The binder covers a stretch of the nucleoside diphosphate kinase regulator from Bradyrhizobium where exposed hydrophobic side chains sit beside accessible backbone groups. A leucine and a phenylalanine form one patch, an isoleucine marks another, and arginines lie nearby. The binder is a helical miniprotein of 86 residues.

Target sequence: MSKINRKSKAEIVLPPITVMENEARRLNTLASSSAMLFPRVAHFLAQEMERASLVADDSDLRGVVRMGSQVRYCDDKTGEVRDVVLVYPHEADIALKRVSVLTPVGAALIGLSVGQAIEFQTPGHNKRSLTVLGVSN

Starting binder sequence: SEEISDETVIKILNLLRQVLYFIQINPKIYIKLDPSKKKIIIKIAKELETIDWDSEEGIEKGKKFFKKLKLSEKDVIVLVEEVAKN

Modelled complex:
């Protein structure tokens, strides 16, 4: 009997994500143009956009993380609550907590709804998990 | 031998990330850079991709990496301007 890696699968939860069609198009372009310098995060972002449920650009996405959202999330490993603004890379700022979507945390956040959690890979083969606590659009 | 403040290092890290982003969306600019700048860009990109910018530990790693590069604030500003003009 083949042993399925059930413990790994039970720990890996890929929640459904929702993304506006025009943002998904921009984010796919960003991912493909970023593979030269940032191949790992570009691949992750592309995978997230591939699995996303796409909605019309005029959809009401209250409580869903979009580009420009102010996001409150919990780092599930440490219990730390953080507040960030999710931005395109040219808008990023470390001191202002403006987190680029072209980072592991940023790519993990896009399209999540309040209450959803996601586990994802970080540098050094470590896994992180975060839970979205609040979104202001 | 002036010591670069942590605040200044953070500003430089923001600028370096902007340069890398600009190069990512305009790869023909990368091709036009001289070989020494290409080497620096690749080295910087590899290190910065691994950094957790929303944690203090990740930011400290980024600051330490930058200080090991021995680039001045002026060198970074010149690189940014050169890339932006192309």
């Amino acid at each position: 009997m083949s042993k399925i890696n059930r413990k790994s699968k039970a720990e890996i939860v890929l929640p459904p994500i929702t993304v506006m069609e025009n943002e998904a198009r921009r984010l796919n372009t960003l991912a493909s143009s970023s593979a030269m310098l940032f191949p790992r995060v570009a691949h992750f972002l592309a995978q997230e956009m591939e699995r996303a449920s796409l909605v019309a650009d005029d959809s009401d996405l209250r409580g869903v993380v979009r580009m420009g959202s102010q996001v409150r999330y919990c780092d599930d490993k440490t219990g730390e609550v953080r507040d960030v603004v999710l931005v395109y890379p040219h808008e990023a700022d470390i001191a202002l907590k403006r987190v680029s979507v072209l980072t592991p945390v940023g790519a993990a956040l896009i399209g999540l709804s309040v209450g959803q959690a996601i586990e994802f890979q970080t540098p050094g083969h470590n896994k992180r998990s975060l839970t979205v606590l609040g979104v202001s659009n | 031998s002036e010591e670069i403040s942590d605040e200044t290092v953070i500003k430089i890290l923001n600028l370096l990330r902007q340069v890398l982003y600009f190069i990512q969306i305009n790869p023909k600019i990368y091709i036009k850079l001289d070989p020494s700048k290409k080497k620096i860009i690749i080295k910087i990109a590899k290190e910065l991709e691994t950094i957790d910018w929303d944690s203090e530990e990740g930011i400290e790693k980024g600051k330490k990496f930058f200080k090991k590069l021995k680039l001045s604030e002026k060198d970074v500003i010149v690189l940014v301007e050169e890339v932006a003009k192309n």

All structures and shifts in binding described here are computed predictions, with no experimental measurement behind them. Each variant is built from and compared with the reference, the best design so far, which is initially the starting binder.

## Y21V

Y21, in the binder's first helix, rests against the target's L30, P89 and H90. What does Y21V do?

Predicted affinity is far lower, and the variant cannot be placed reliably on the target. Valine is hydrophobic, but probably too short to span the surface that the ring covers.

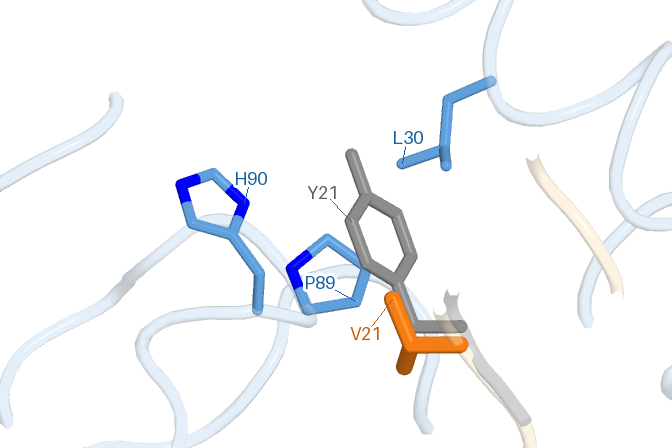
Y21V beside target L30, P89 and H90, with the old side chain gray, the new one orange and target residues blue. The close-ups each come from a single predicted structure, whose polar contacts are dashed; the description keeps to bonds found in a majority of the models.

## N14Q and I59K

Binder N14 lies against target D93 and I94 and hydrogen-bonds to the I94 backbone, while binder I59 meets I94 from the fourth helix. How does N14Q with I59K fare?

The pair scores far below the reference, with no dependable bound structure. A longer amide could miss the backbone, and lysine could put charge against a hydrophobic side chain. Either may be responsible.

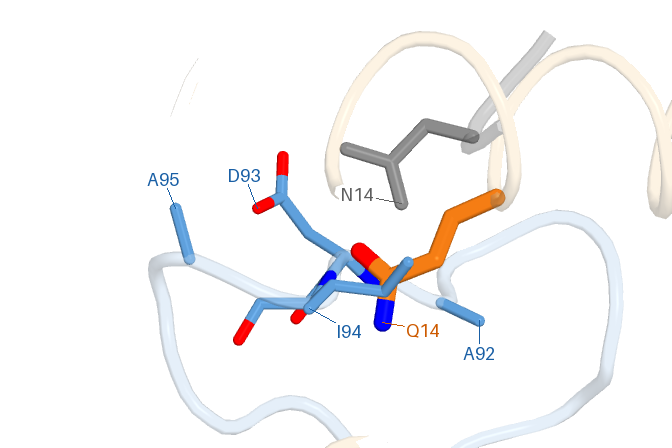
N14Q, overlaid on the earlier design's pose, near target D93 and I94.

## Q18E

Q18, in the first helix, touches target H90 and hydrogen-bonds to the backbone of P89, H90 and A92. What follows when Q18E keeps the shape and adds a charge?

Predicted affinity is lower, and the binder's placement becomes uncertain. Glutamate lacks the amide's hydrogen-bond donor, so it probably makes a poorer partner for backbone carbonyls.

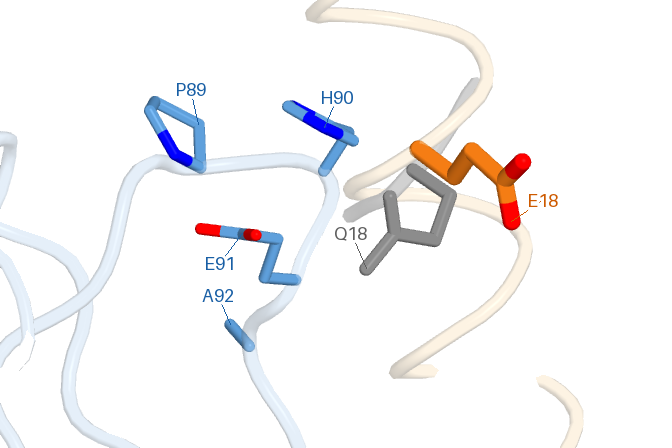
Q18E with target P89, H90, E91 and A92.

## I42V and E49D

In the binder's third helix, I42 grazes target L37, while E49 lies against target F38 and R40 and hydrogen-bonds to the backbone of R40 and V41. What if I42V and E49D each remove one carbon?

The variant scores far below the reference and yields no trustworthy complex. E49 has more contacts to lose, but this pair alone cannot assign the blame.

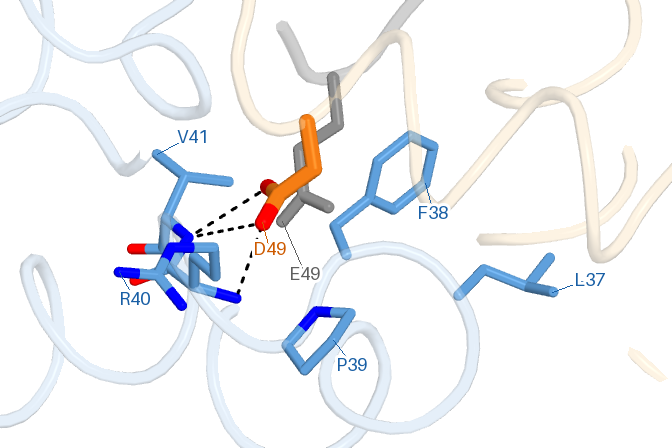
E49D near target F38, R40 and V41.

## E49I and D54F

Binder E49 holds the target backbone at R40 and V41. D54, in a binder loop, hydrogen-bonds to target Y73, forms a salt bridge with R82 and touches V105. How do the hydrophobic replacements E49I and D54F compare?

Predicted affinity is much lower, with no clear binding arrangement. Neither new side chain can make its predecessor's polar bonds, so both are plausible causes.

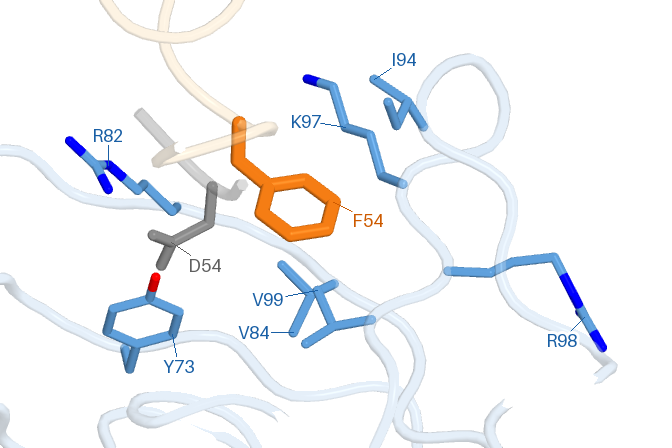
D54F among target Y73, R82, V84 and V99.

## E49D

Binder E49 reaches past target F38 to the backbone of R40 and V41. What does E49D do alone?

It scores far below the reference, leaving the complex unresolved. Aspartate keeps the charge, which suggests that reach matters: glutamate's extra carbon probably delivers the carboxylate to the backbone NH groups.

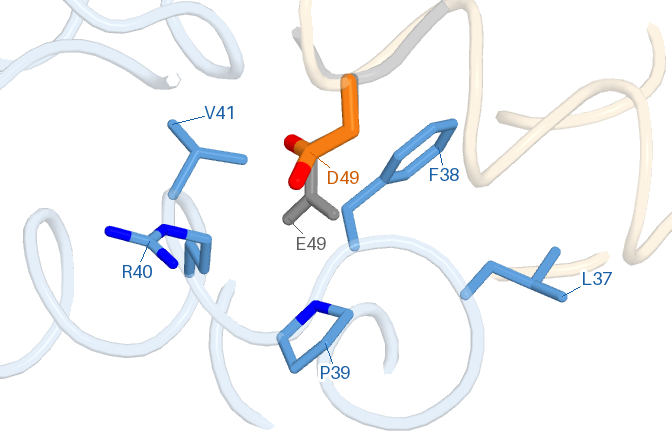
E49D beside the target stretch from L37 to V41.

## D54F

And what of D54F alone, replacing the aspartate that meets target Y73, R82 and V105?

Predicted affinity is again far lower, and no reliable placement emerges. The bulky ring probably cannot repay the loss of a hydrogen bond and a salt bridge.

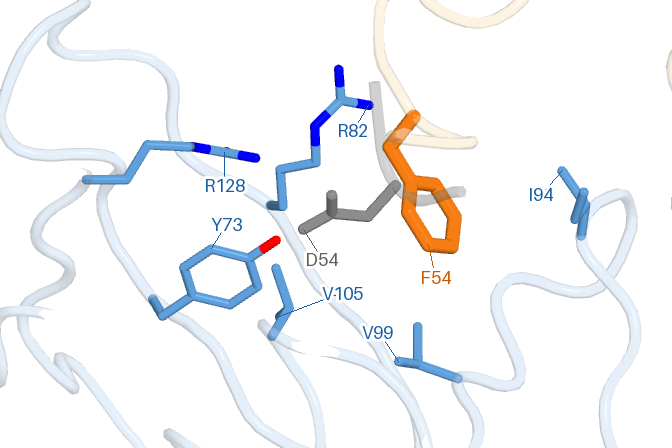
D54F with target Y73, R82, V105 and R128.

## R17H and D52V

R17, in the first helix, only brushes target A92, I94, S100 and T103. Binder loop residue D52 forms a salt bridge with target R128. Where do R17H and D52V leave the design?

It scores far below the reference, without a credible bound structure. Losing the salt bridge is a reasonable explanation, although the histidine may contribute.

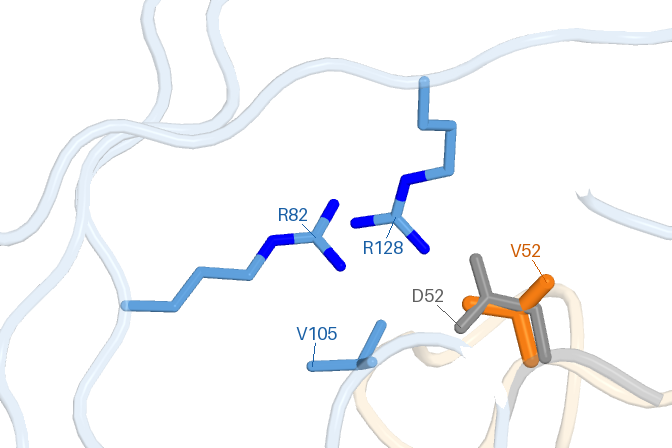
D52V near target R82, V105 and R128.

## R17Q

Binder R17 has only those glancing contacts with target A92, I94, S100 and T103. Does R17Q make a difference?

Predicted affinity is far higher, and this variant becomes the reference. Q17 just skims target P89, A92 and S100. Elsewhere, binder Q24 gains a hydrogen bond to the target's S34 backbone and binder W53 meets target T103, while binder Q18 loses its bond to the H90 backbone.

Q17's own contacts do not explain so large a gain. Perhaps a smaller, neutral side chain lets the surrounding interface settle.

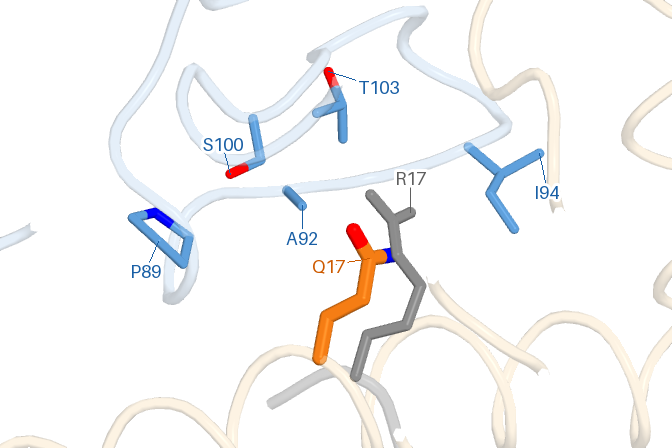
R17Q among target P89, A92, I94, S100 and T103.

## N14I

Binder N14 touches target D93 and I94 and bonds to the latter's backbone. What happens when N14I sets one isoleucine beside another?

The variant scores far below the reference, and its position on the target is unclear. Isoleucine's side chain cannot hydrogen-bond, so the site seems to need a short polar group despite its hydrophobic neighbor.

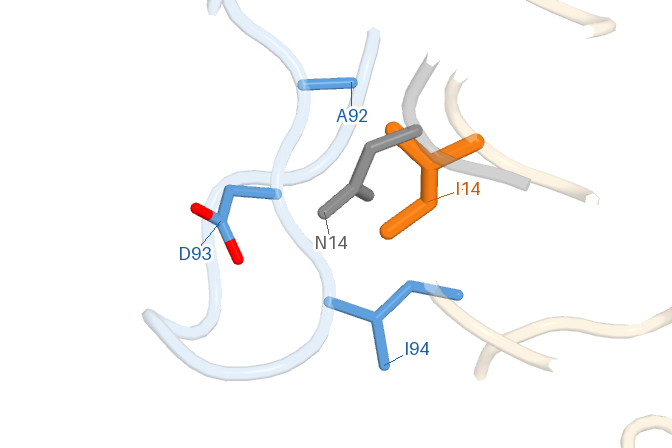
N14I beside target A92, D93 and I94.

## Q24I

Q24, in the first helix, hydrogen-bonds to the target's S34 backbone and lies against S34, L37 and F38. How does Q24I fare?

Predicted affinity is higher, so the change joins R17Q in the reference. I24 gives up the hydrogen bond and nestles against target S33, S34 and F38. Nonpolar packing is probably worth more here than an amide, which must shed water to make its bond.

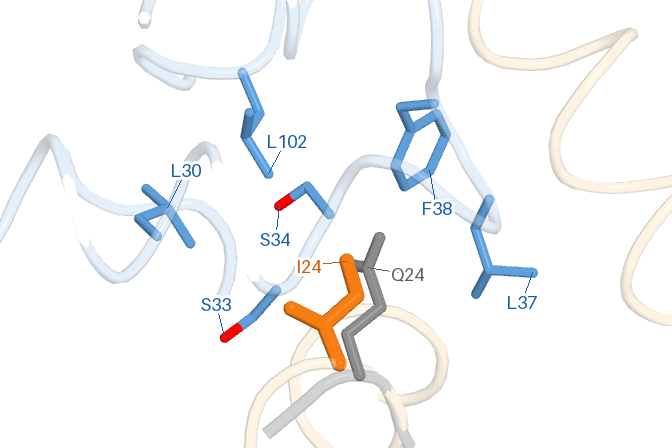
Q24I with target S33, S34, L37 and F38.

## A45L

A45, in the third helix, also sits against target L37 and F38. What does the larger side chain of A45L bring?

It brings much lower predicted affinity and no well-defined complex. Alanine may already fill the available gap, so that leucine pushes the surfaces apart.

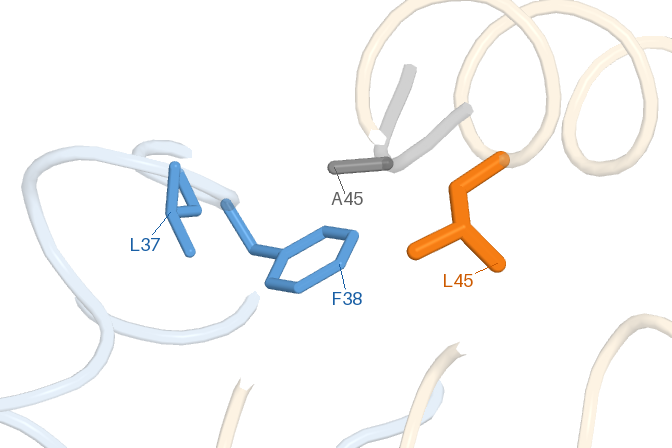
A45L next to target L37 and F38.

## I24F and D52N

Binder I24 contacts target S33, S34 and F38, and binder D52 pairs with target R128. What comes of I24F with D52N?

Together they score far below the reference, and the binding geometry is uncertain. The ring may crowd the patch, and asparagine cannot form the salt bridge, but the two effects are not separated.

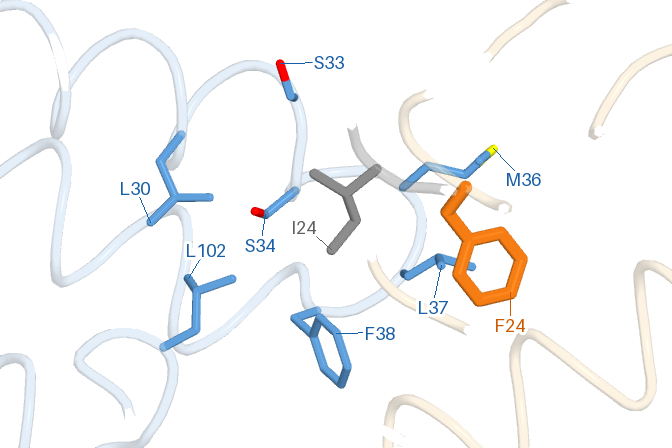
I24F, overlaid on the earlier design's pose, near target S33, S34, L37 and F38.

## A45S and S55T

Binder A45 rests on target L37 and F38, while S55, in the binder loop, grazes target R82. How do A45S and S55T compare with the reference?

They score above it, and both are carried forward. S45 keeps alanine's contacts and adds a hydrogen bond to the L37 backbone, and T55 leans on R82. Binder I23 and I24 settle against target L37 and binder D52 against target R128, while binder D54 loses its salt bridge to R82.

Serine plausibly fits where leucine is too large, and threonine's methyl adds surface, but neither can take sole credit.

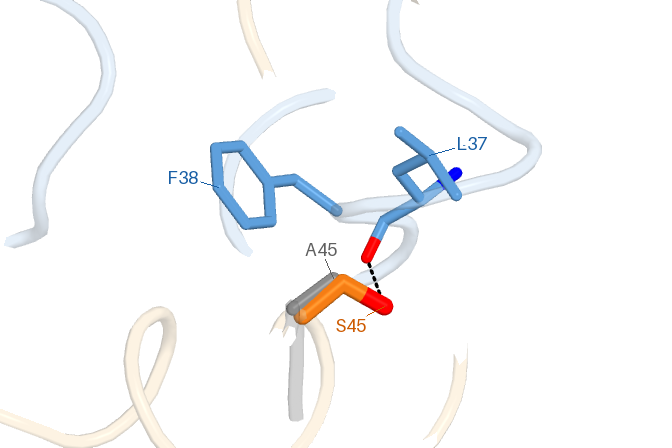
A45S next to target L37 and F38.

## D54I and V76A

Binder D54 now touches target Y73 and V105, hydrogen-bonds to Y73, pairs with R128 and bonds to R82 through its own backbone. V76, in the binder's fifth helix, has no lasting target contact. What do D54I and V76A do?

Predicted affinity is lower. I54 lies against target R82 and K97, with its backbone bonded to K97, and A76 stays off the interface. Binder N14 loses its packing against target I94, as do binder I24 and I41 against L37. The missing carboxylate is the likelier cause, though V76A could affect the fold.

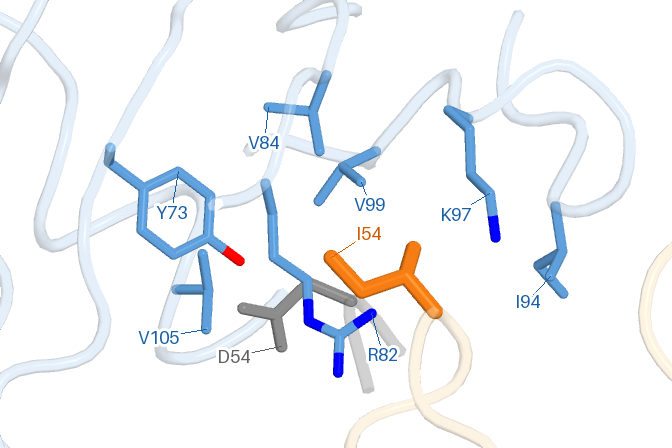
D54I among target Y73, R82, K97 and V105.

## N14Y and D54Y

Binder N14 bonds to the target's I94 backbone, and binder D54 to Y73, R82 and R128. What if N14Y and D54Y put tyrosine at both sites?

The variant scores far below the reference. Y14 only brushes target A92 and D93, while Y54 meets target I94 and V99 and hydrogen-bonds to the R98 backbone. Binder Y21 leaves target P89, and binder I24 and I41 leave L37. One or both rings may shift the binder, costing more than the new contacts return.

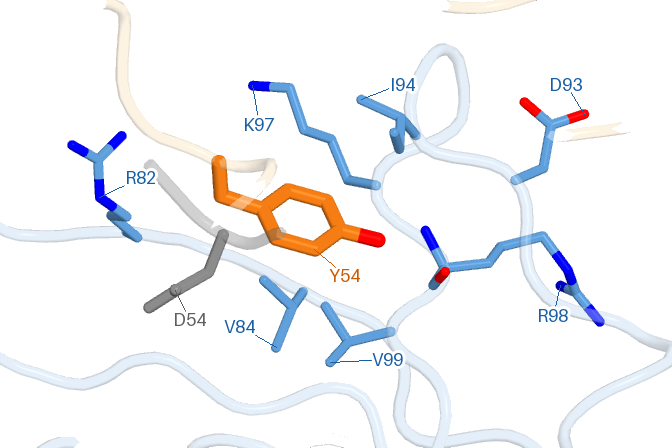
D54Y near target I94, R98 and V99.

## K85S

K85, in the binder's fifth helix, makes no persistent contact with the target. Does K85S matter?

Predicted affinity is essentially unchanged, and the reference stays. Serine makes no lasting contact either, which probably explains the indifference.

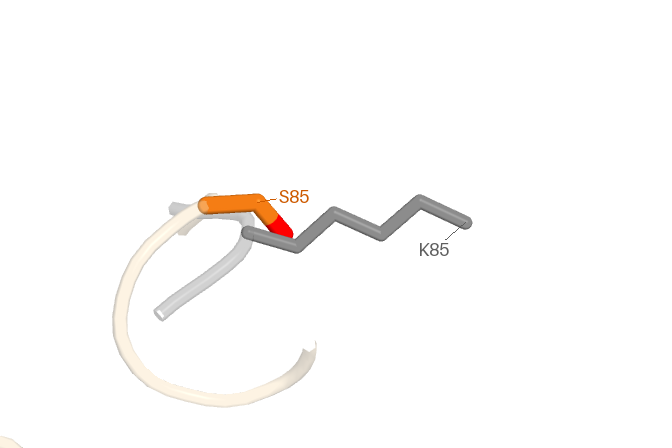
K85S, with no target residue close enough to be drawn.

## E49P

Binder E49 lies against target F38, R40 and V41 and bonds to the backbone of the last two. How does E49P fare?

It scores far below the reference. P49 touches only F38, binder L20 and I24 lose target L37, and binder Y30 loses target M36. As with aspartate, failing to reach the backbone is a likely cause, and proline may also distort the third helix.

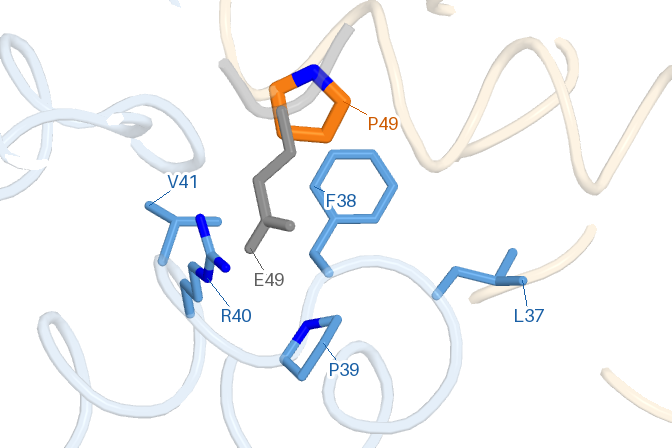
E49P beside target F38, R40 and V41.

## L20F

L20, in the first helix, sits against target L37 and F38. What does an aromatic ring do here, in L20F?

Predicted affinity is far lower. F20 keeps both partners, but packing is lost between binder N14, I41 and D54 and target I94, L37 and Y73, respectively. The ring may act as a wedge, keeping its own contacts while loosening others.

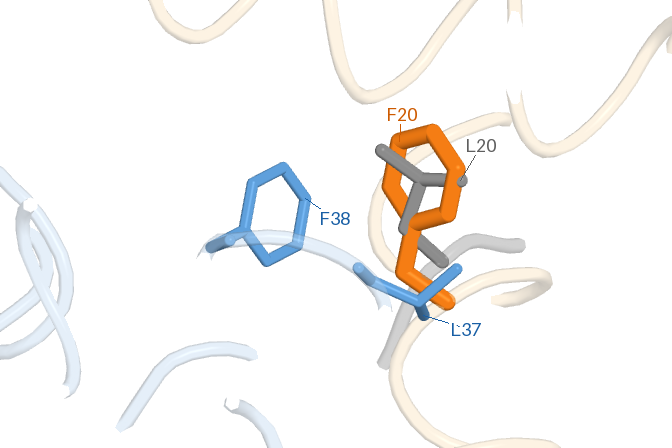
L20F against target L37 and F38.

## What this target wants

The best design carries R17Q, Q24I, A45S and S55T. Its predicted affinity is far higher than that of the starting binder, and its interface is modelled with confidence.

Final binder sequence: SEEISDETVIKILNLLQQVLYFIIINPKIYIKLDPSKKKIIIKISKELETIDWDTEEGIEKGKKFFKKLKLSEKDVIVLVEEVAKN

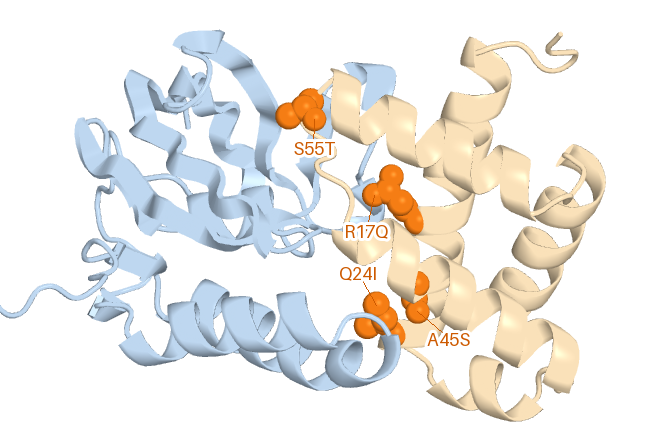
The final complex, with the target pale blue, the binder pale orange and side chains that differ from the start as orange spheres.

Around target L37 and F38, the predictions favor closely fitted aliphatic side chains at binder positions 20, 23, 24 and 41, with a small residue such as serine at 45. Target I94 is surrounded by binder I10, L13, W53 and I59, and the ring of binder Y21 covers target P89 and H90. Nearby, neutral glutamine is preferred to arginine at binder position 17.

The predictions also favor polar groups of a particular reach: binder N14 for the target's I94 backbone, E49 for the backbone of R40 and V41, and D54 for Y73 and the neighboring arginines. Binder D52 and T55 appear to suit those arginines too, although neither is tested alone.

The changes to avoid, by these predictions, are extra bulk at binder positions 20 and 45, shorter side chains at 21 and 49, a negative charge at 18, and hydrophobic replacements for the hydrogen-bonding residues at 14 and 54.